# Side-chain swaps in a nanobody directed at RsfS

The site on ribosomal silencing factor RsfS from Alphaproteobacteria posed a mixed chemical problem. Its strands and helices presented aliphatic and aromatic side chains alongside charged groups and polar loops, so a binder had to cover nonpolar surface while leaving polar groups with partners or access to water.

Target sequence: MPKKKLITIIKDCLEEMKAQDTVILDIKDKSSIADYMVVSSGTSTRHVSSIADKIQRTLKTSSCKNIKVEGLQNCDWVLIDALDVIVNIFKPEVREFYMIEKIWSENLVLDTKKSLGT

Starting nanobody sequence: EVQLVESGGGLVQAGGSLRLFCAASGFTGSVLSTSWLRQAPGKRREWVALILGERVTLYADSVKDRFTISRDNAKNTVSLQMNSLKPEDTAIYFCARVDDEYRGGESYLGDYWGQGTQVTVSS

A model of the two together, with the target as the first chain:
């Protein structure tokens, strides 16, 4: 059996931890160093922290090396850099404020194509 | 006191290159993201490039393969190398930062913004 894909491992962690409103964006055409961006929510800083901890522990047992984590000080936005997959776990109000998945999913090119046309 | 300062803008001919710098000072937390945005006259401010954490770079389709965002942690700067410039790239360019320790700005792409640097690309 082939090894589970990294994105599947992360999706399973998010589901197990009851993360909310998970969005997976294909960013290969916007980034040369990562394939997917995952955006999801926890209901509180404690829940965000617990989701992040579950992902980190699971990825370490799956031989995913050199994971970098930012945002553990406040846990209202945690960034997990798992090389090919980039995971963002937010509190819902912080997610709405930064709207990071909306930028990718709306494809900013629509605003830069003809409307920038000089 | 925390501050972002953009520099490196100017007038350049189409096909030319410029390098913008975003210098950060006074921040005590780790950076979650740094973005470059631009605003042409009469247009909405638009996302150009983003670096998440230390290494993950993302680009708008209109600048992909022409622009490169990079981070120099030793100098606490983020730069935007802009190659093969087009008149459509004419805008005020802003950098924006989201910091782990200090949060809660009015901007949805970053807590802190510089004043911007003008880039003008002539034909």
């Amino acid at each position: 059996m082939p090894k589970k894909k990294l994105i599947t491992i992360i999706k399973d962690c998010l589901e197990e931890m009851k993360a909310q409103d998970t969005v997976i964006l294909d960013i290969k055409d916007k980034s040369s160093i990562a394939d997917y961006m995952v955006v999801s929510s926890g209901t509180s800083t404690r829940h965000v922290s617990s989701i992040a901890d579950k992902i980190q522990r699971t990825l370490k047992t799956s031989s995913c090396k050199n994971i970098k984590v930012e945002g553990l000080q406040n846990c209202d936005w945690v960034l997990i850099d798992a090389l090919d997959v980039i995971v963002n776990i937010f509190k819902p109000e912080v997610r709405e404020f930064y709207m990071i998945e909306k930028i990718w999913s709306e494809n900013l090119v629509l605003d830069t194509k003809k409307s920038l046309g000089t | 006191e925390v501050q972002l300062v953009e520099s490196g803008g100017g007038l350049v001919q189409a096909g030319g290159s410029l390098r913008l710098f975003c210098a950060a000072s006074g921040f005590t937390g780790s950076v979650l993201s740094t973005s470059w945005l631009r605003q042409a006259p009469g247009k909405r401010r638009e996302w150009v490039a983003l670096i998440l954490g230390e290494r993950v770079t993302l680009y708008a389709d209109s600048v992909k393969d022409r622009f490169t965002i990079s981070r120099d942690n030793a100098k606490n700067t983020v730069s935007l190398q802009m190659n093969s410039l087009k008149p459509e790239d004419t805008a005020i360019y802003f950098c924006a930062r989201v910091d782990d320790e200090y949060r809660g700005g009015e901007s949805y792409l970053g807590d802190y913004w510089g004043q911007g640097t003008q880039v003008t690309v002539s034909s």

All structures and binding changes were computed predictions, not measurements. Each mutant was compared with the baseline, the best design up to that point. Residues are numbered sequentially along each chain, not by antibody convention, and every swap was in the binder.

## R55->I

With R55->I, the binder was predicted to grip the target more loosely than the baseline. In CDR2, arginine had formed a salt bridge with target D81, hydrogen-bonded to the I33 backbone and rested against I33 and L83. Isoleucine kept only the I33 packing, suggesting that a nonpolar contact could not replace arginine's reach and charge.

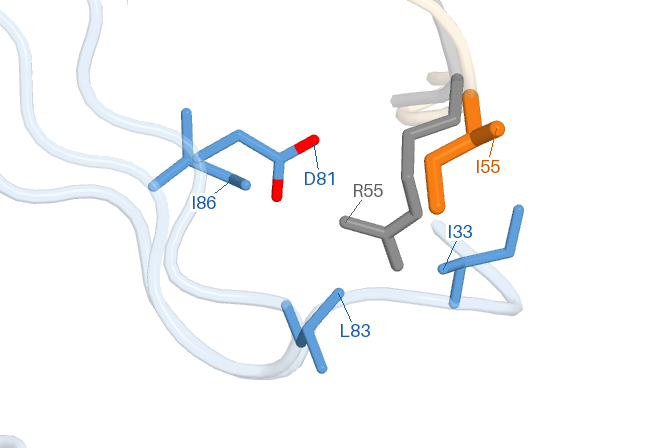
R55->I, with the old side chain gray, the new one orange, and target I33, D81, L83 and I86 blue. In every panel, a dashed line is a polar contact in that particular model; the text counts only contacts that most of the models share.

## L58->V

The computed effect of L58->V on binding was neutral. This CDR2 leucine had touched target I27, K30, S31 and W104, whereas valine reached only W104. The pose shifted and binder V56 also met W104, perhaps compensating.

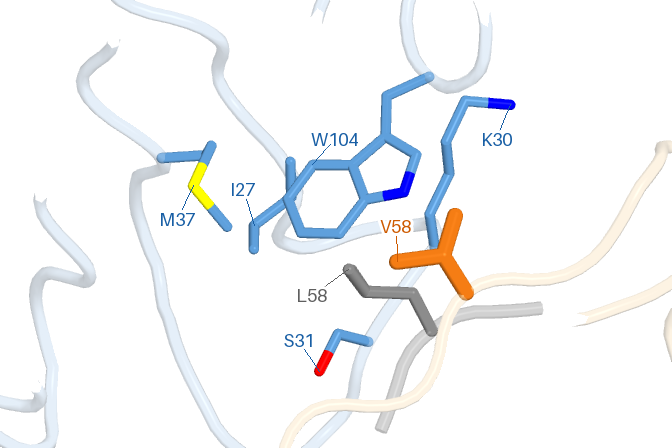
L58->V beside target I27, K30, S31, M37 and W104.

## V98->D and E101->S

Relative to the baseline, V98->D with E101->S gave an equivalent predicted binder. In CDR3, aspartate kept valine's contacts with target W77 and Y98 and added a hydrogen bond to Y98, while position 101 stayed peripheral. The pose moved, and binder R103 lost its salt bridge to target D76.

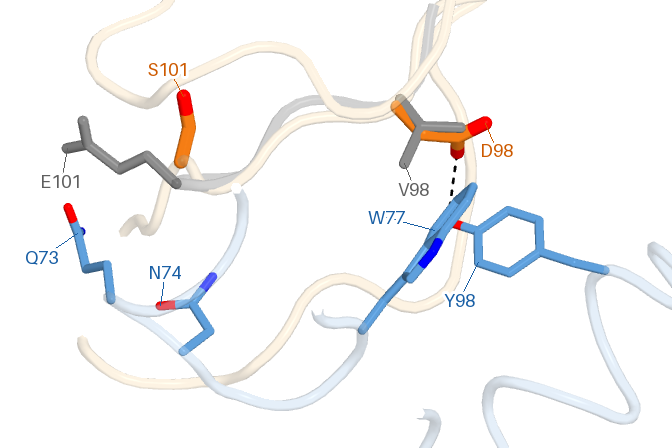
V98->D and E101->S with target Q73, N74, W77 and Y98.

## T57->K

For T57->K, the modelled verdict was equivalent binding. The backbone of this CDR2 threonine had hydrogen-bonded to target S31, and lysine made no lasting contact, so that bond appeared dispensable.

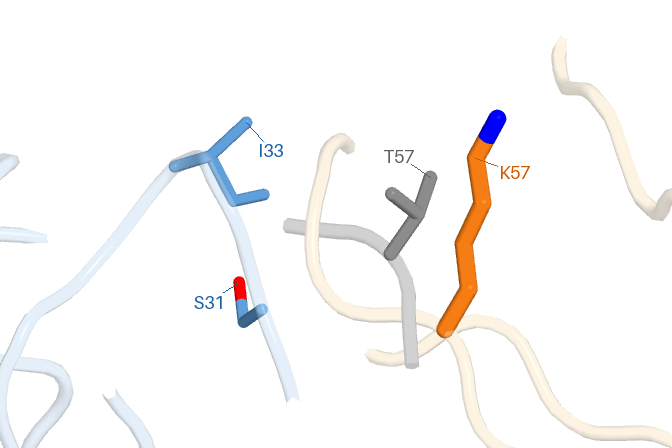
T57->K near target S31 and I33.

## L52->N

L52->N was a large predicted regression from the baseline. Leucine in CDR2 had lain against L79 on a target strand. The mutant could not be placed reliably, leaving its contacts unknown, but a polar amide would plausibly be a poor match for that hydrocarbon surface.

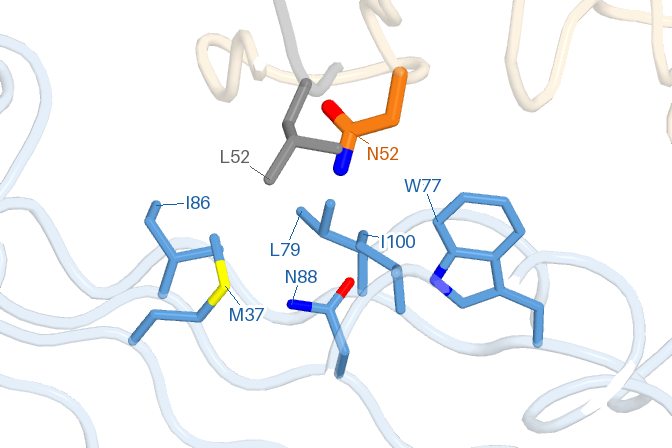
L52->N among target M37, W77, L79, I86 and I100.

## R103->S

Once R103->S was made, the binder was expected to hold the target more tightly, and this mutant became the baseline. The CDR3 arginine had paired with target D76, whereas serine only grazed N74 and D76. Elsewhere, binder S33 met target W77, binder L58 met target M37, and binder D100 exchanged a hydrogen bond to the target backbone at G71 for one at N74. Removing the long side chain may have let the loops settle better, outweighing the lost salt bridge.

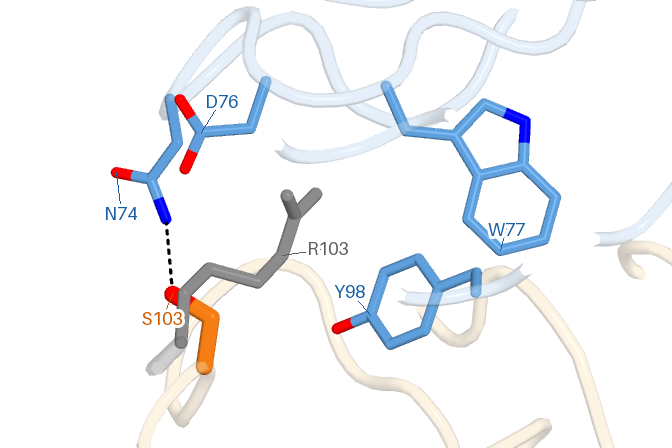
R103->S with target N74, D76, W77 and Y98.

## R55->T

The predicted effect of R55->T was strongly unfavorable. Threonine hydrogen-bonded to target D81 but gave up the salt bridge, the packing against I33 and L83, and a bond to the L83 backbone. Like isoleucine, it probably lacked the length and charge for this spot.

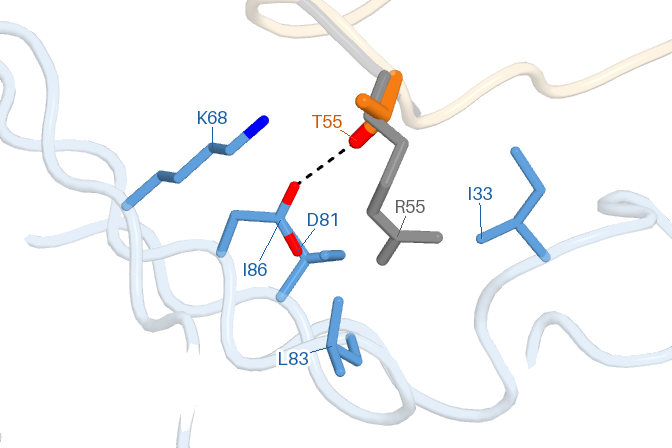
R55->T near target I33, D81 and L83.

## D99->S

Compared with the baseline, D99->S made a better predicted binder and was carried forward. Neither residue at this CDR3 position touched the target consistently, so the effect was presumably indirect. Binder D100 gained a hydrogen bond to target N74 and binder L58 gained contact with target S31, although binder S33 drew away from target W77.

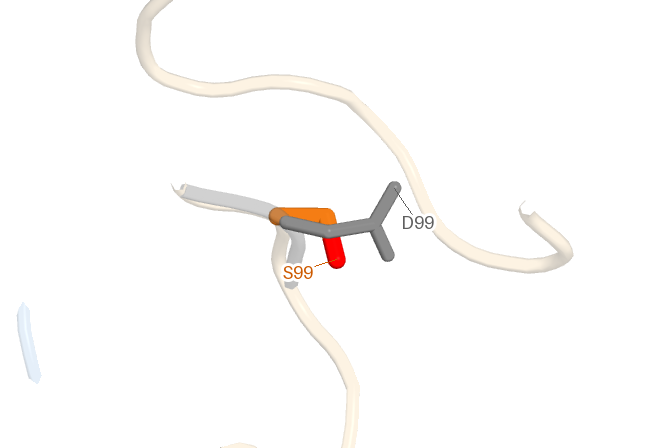
D99->S, with no target residue near enough to draw.

## V56->Y and D100->S

For V56->Y with D100->S, the computed verdict was a severely impaired binder. In CDR2, tyrosine kept valine's contact with target I86 and added I33 and A34. In CDR3, aspartate had nestled against the target's G71–N74 loop, bonding to its backbone and to N74, while serine kept only a bond to N74. Either added bulk or lost loop contacts could have been responsible.

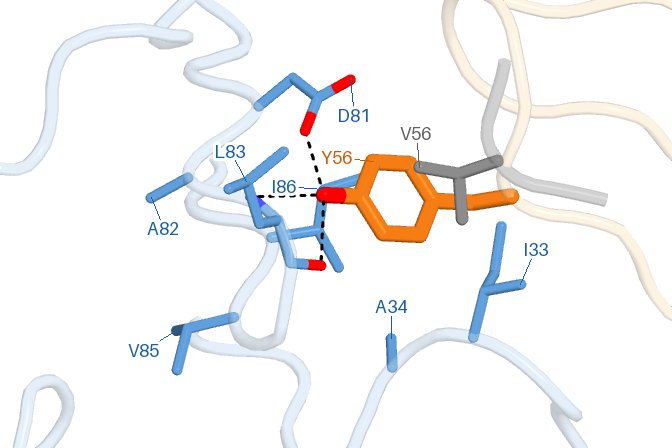
V56->Y beside target I33, A34, D81 and I86.

## D100->T

D100->T was a steep step down in predicted binding. The pose shifted, and threonine held target N74 only through its own backbone. Aspartate's packing and its hydrogen bonds to the backbone of target L72, Q73 and N74 were gone, suggesting that a short hydroxyl side chain could not engage this loop well.

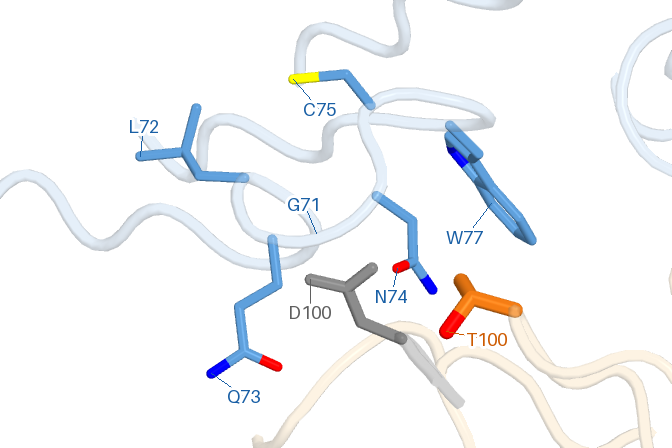
D100->T with target G71, L72, Q73 and N74.

## S33->F

With S33->F, the modelled grip was looser than the baseline's. Serine in CDR1 had only brushed target W77, whereas phenylalanine pressed against W77, I100 and W104. However, the binder moved, separating its W47 from target I103 and its L58 from target I27. The ring may have gained its contacts at the expense of the wider fit.

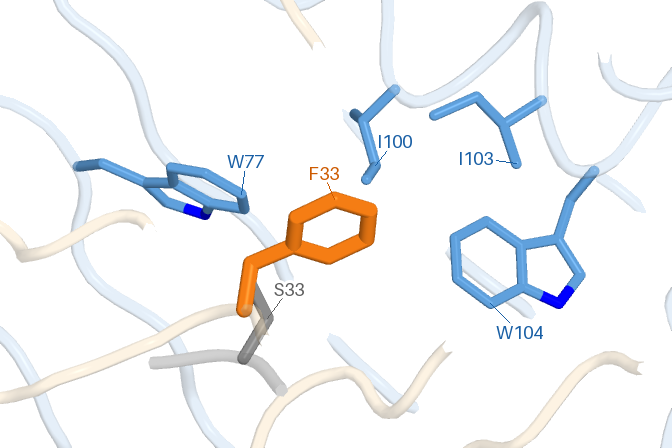
S33->F among target W77, I100, I103 and W104.

## S30->H

S30->H was computed to be unfavorable for binding. This CDR1 serine had hydrogen-bonded to target E70, while histidine found no stable partner, and binder D100 lost its hold on target Q73. A small hydroxyl probably fitted beside the carboxylate better than a ring did.

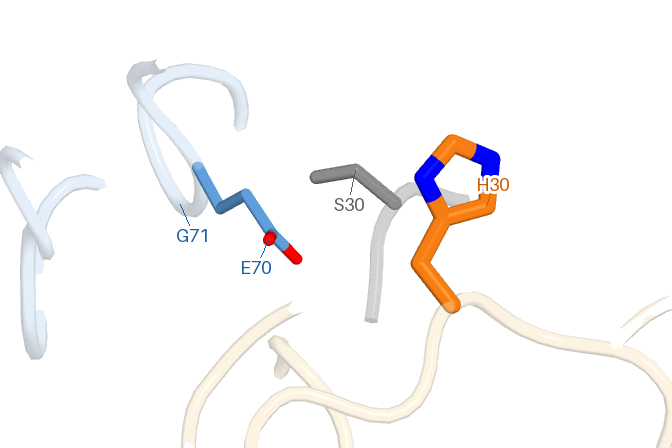
S30->H near target E70 and G71.

## R55->L and E106->W

Against the baseline, R55->L with E106->W made a far poorer predicted binder. No dependable pose emerged. Arginine had paired with target D81, whereas the CDR3 glutamate had merely skimmed target F97. The result agreed with the other swaps at position 55, but tryptophan's share could not be separated.

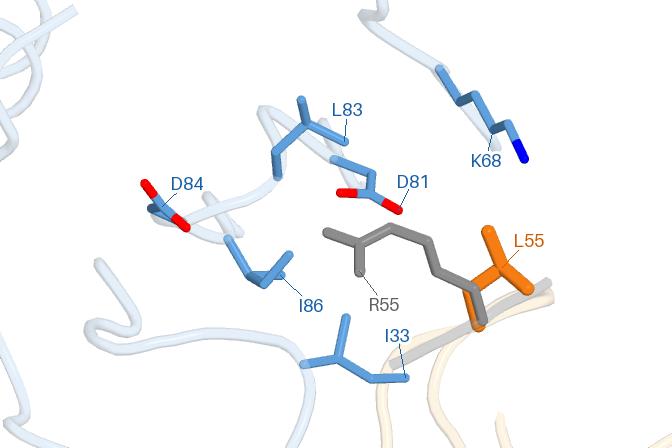
R55->L beside target I33, D81, L83 and I86.

## E101->W

The prediction for E101->W was an equivalent binder. Glutamate had lain at the fringe of target Q73 and N74, and tryptophan made no persistent contact. Binder D100 lost contact with target G71 and Q73, possibly offset by binder L32 reaching G71 and binder S107 reaching N74.

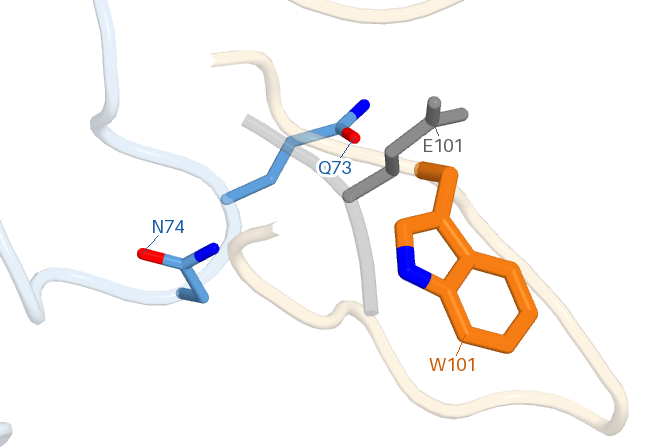
E101->W near target Q73 and N74.

## S33->F and L58->W

S33->F with L58->W was a large computed regression. Phenylalanine touched target W77, while tryptophan traded leucine's partners, target I27, S31 and W104, for M37 and I103. In the shifted pose, target K30 lost its backbone bond to binder Y59 and its salt bridge to framework D61. Because S33->F alone had cost less, the bulky indole probably added to the damage in this pairing.

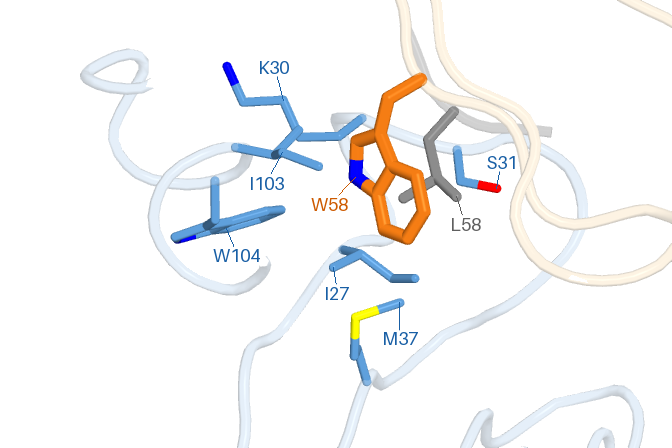
L58->W among target I27, K30, S31, M37, I103 and W104.

## E54->R and D100->Q

Once E54->R and D100->Q were made, the binder was predicted to grip more tightly, and both swaps entered the baseline. In CDR2, glutamate had formed a salt bridge with target K68 but sat near the like-charged E70. Arginine lost that bridge and lightly touched E70, plausibly relieving repulsion. Glutamine retained aspartate's packing against target G71, Q73 and N74 and its bond to the N74 backbone, though not its other hydrogen bonds. Neither swap was tested alone, so the gain belonged to the pair.

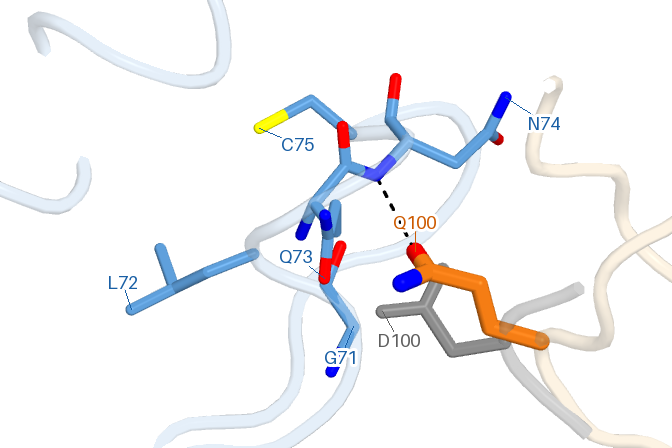
D100->Q with target G71, L72, Q73, N74 and C75.

## S33->D

The modelled effect of S33->D was unfavorable. Where serine had scarcely reached target W77, aspartate contacted W77 and hydrogen-bonded to Y98. The pose shifted, however, breaking the bonds from binder S30 to target E70 and G71 and parting binder L52 from target L79. As with phenylalanine, enlarging this position seemed to displace useful contacts.

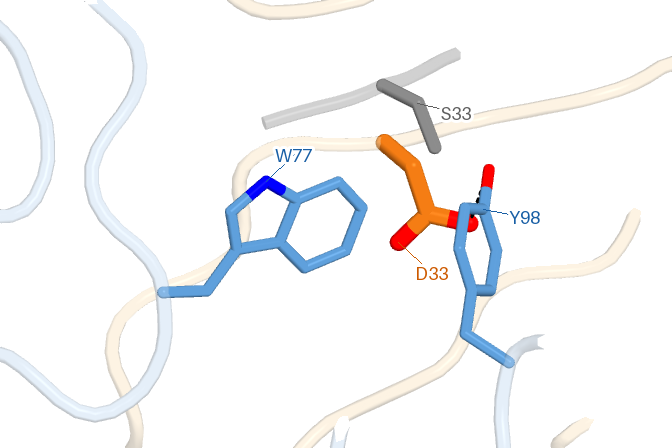
S33->D beside target W77 and Y98.

## The design with E54->R, D99->S, D100->Q and R103->S

The best design carried these four swaps. It was predicted to bind far better than the starting nanobody, with a confidently modelled interface.

Final sequence: EVQLVESGGGLVQAGGSLRLFCAASGFTGSVLSTSWLRQAPGKRREWVALILGRRVTLYADSVKDRFTISRDNAKNTVSLQMNSLKPEDTAIYFCARVSQEYSGGESYLGDYWGQGTQVTVSS

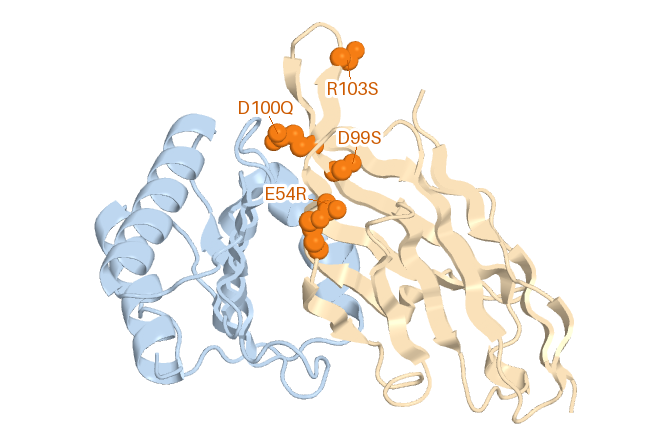
The final complex, with the target pale blue, the binder pale orange and the changed side chains as orange spheres.

## What the predictions favored against RsfS

The favored interface had a nonpolar center, with binder L32, L52, V56, V98 and L109 covering target W77, L79, I86 and Y98. Around it, the predictions preferred a long cation at binder position 55 for target D81, a small hydroxyl at 30 for target E70, and a carbonyl-bearing side chain at 100 for the target's G71–N74 loop. Aspartate served there, as did glutamine when paired with arginine at 54. Binder L58, Y59 and D61 held the target loop around K30, and valine was tolerated at 58.

Serine was preferred at binder positions 33, 99 and 103, while 57 and 101 accepted the swaps tried. The predictions argued against asparagine at 52, shorter neutral residues at 55, histidine at 30, short hydroxyl side chains at 100, and added bulk at 33 or, probably, at 58.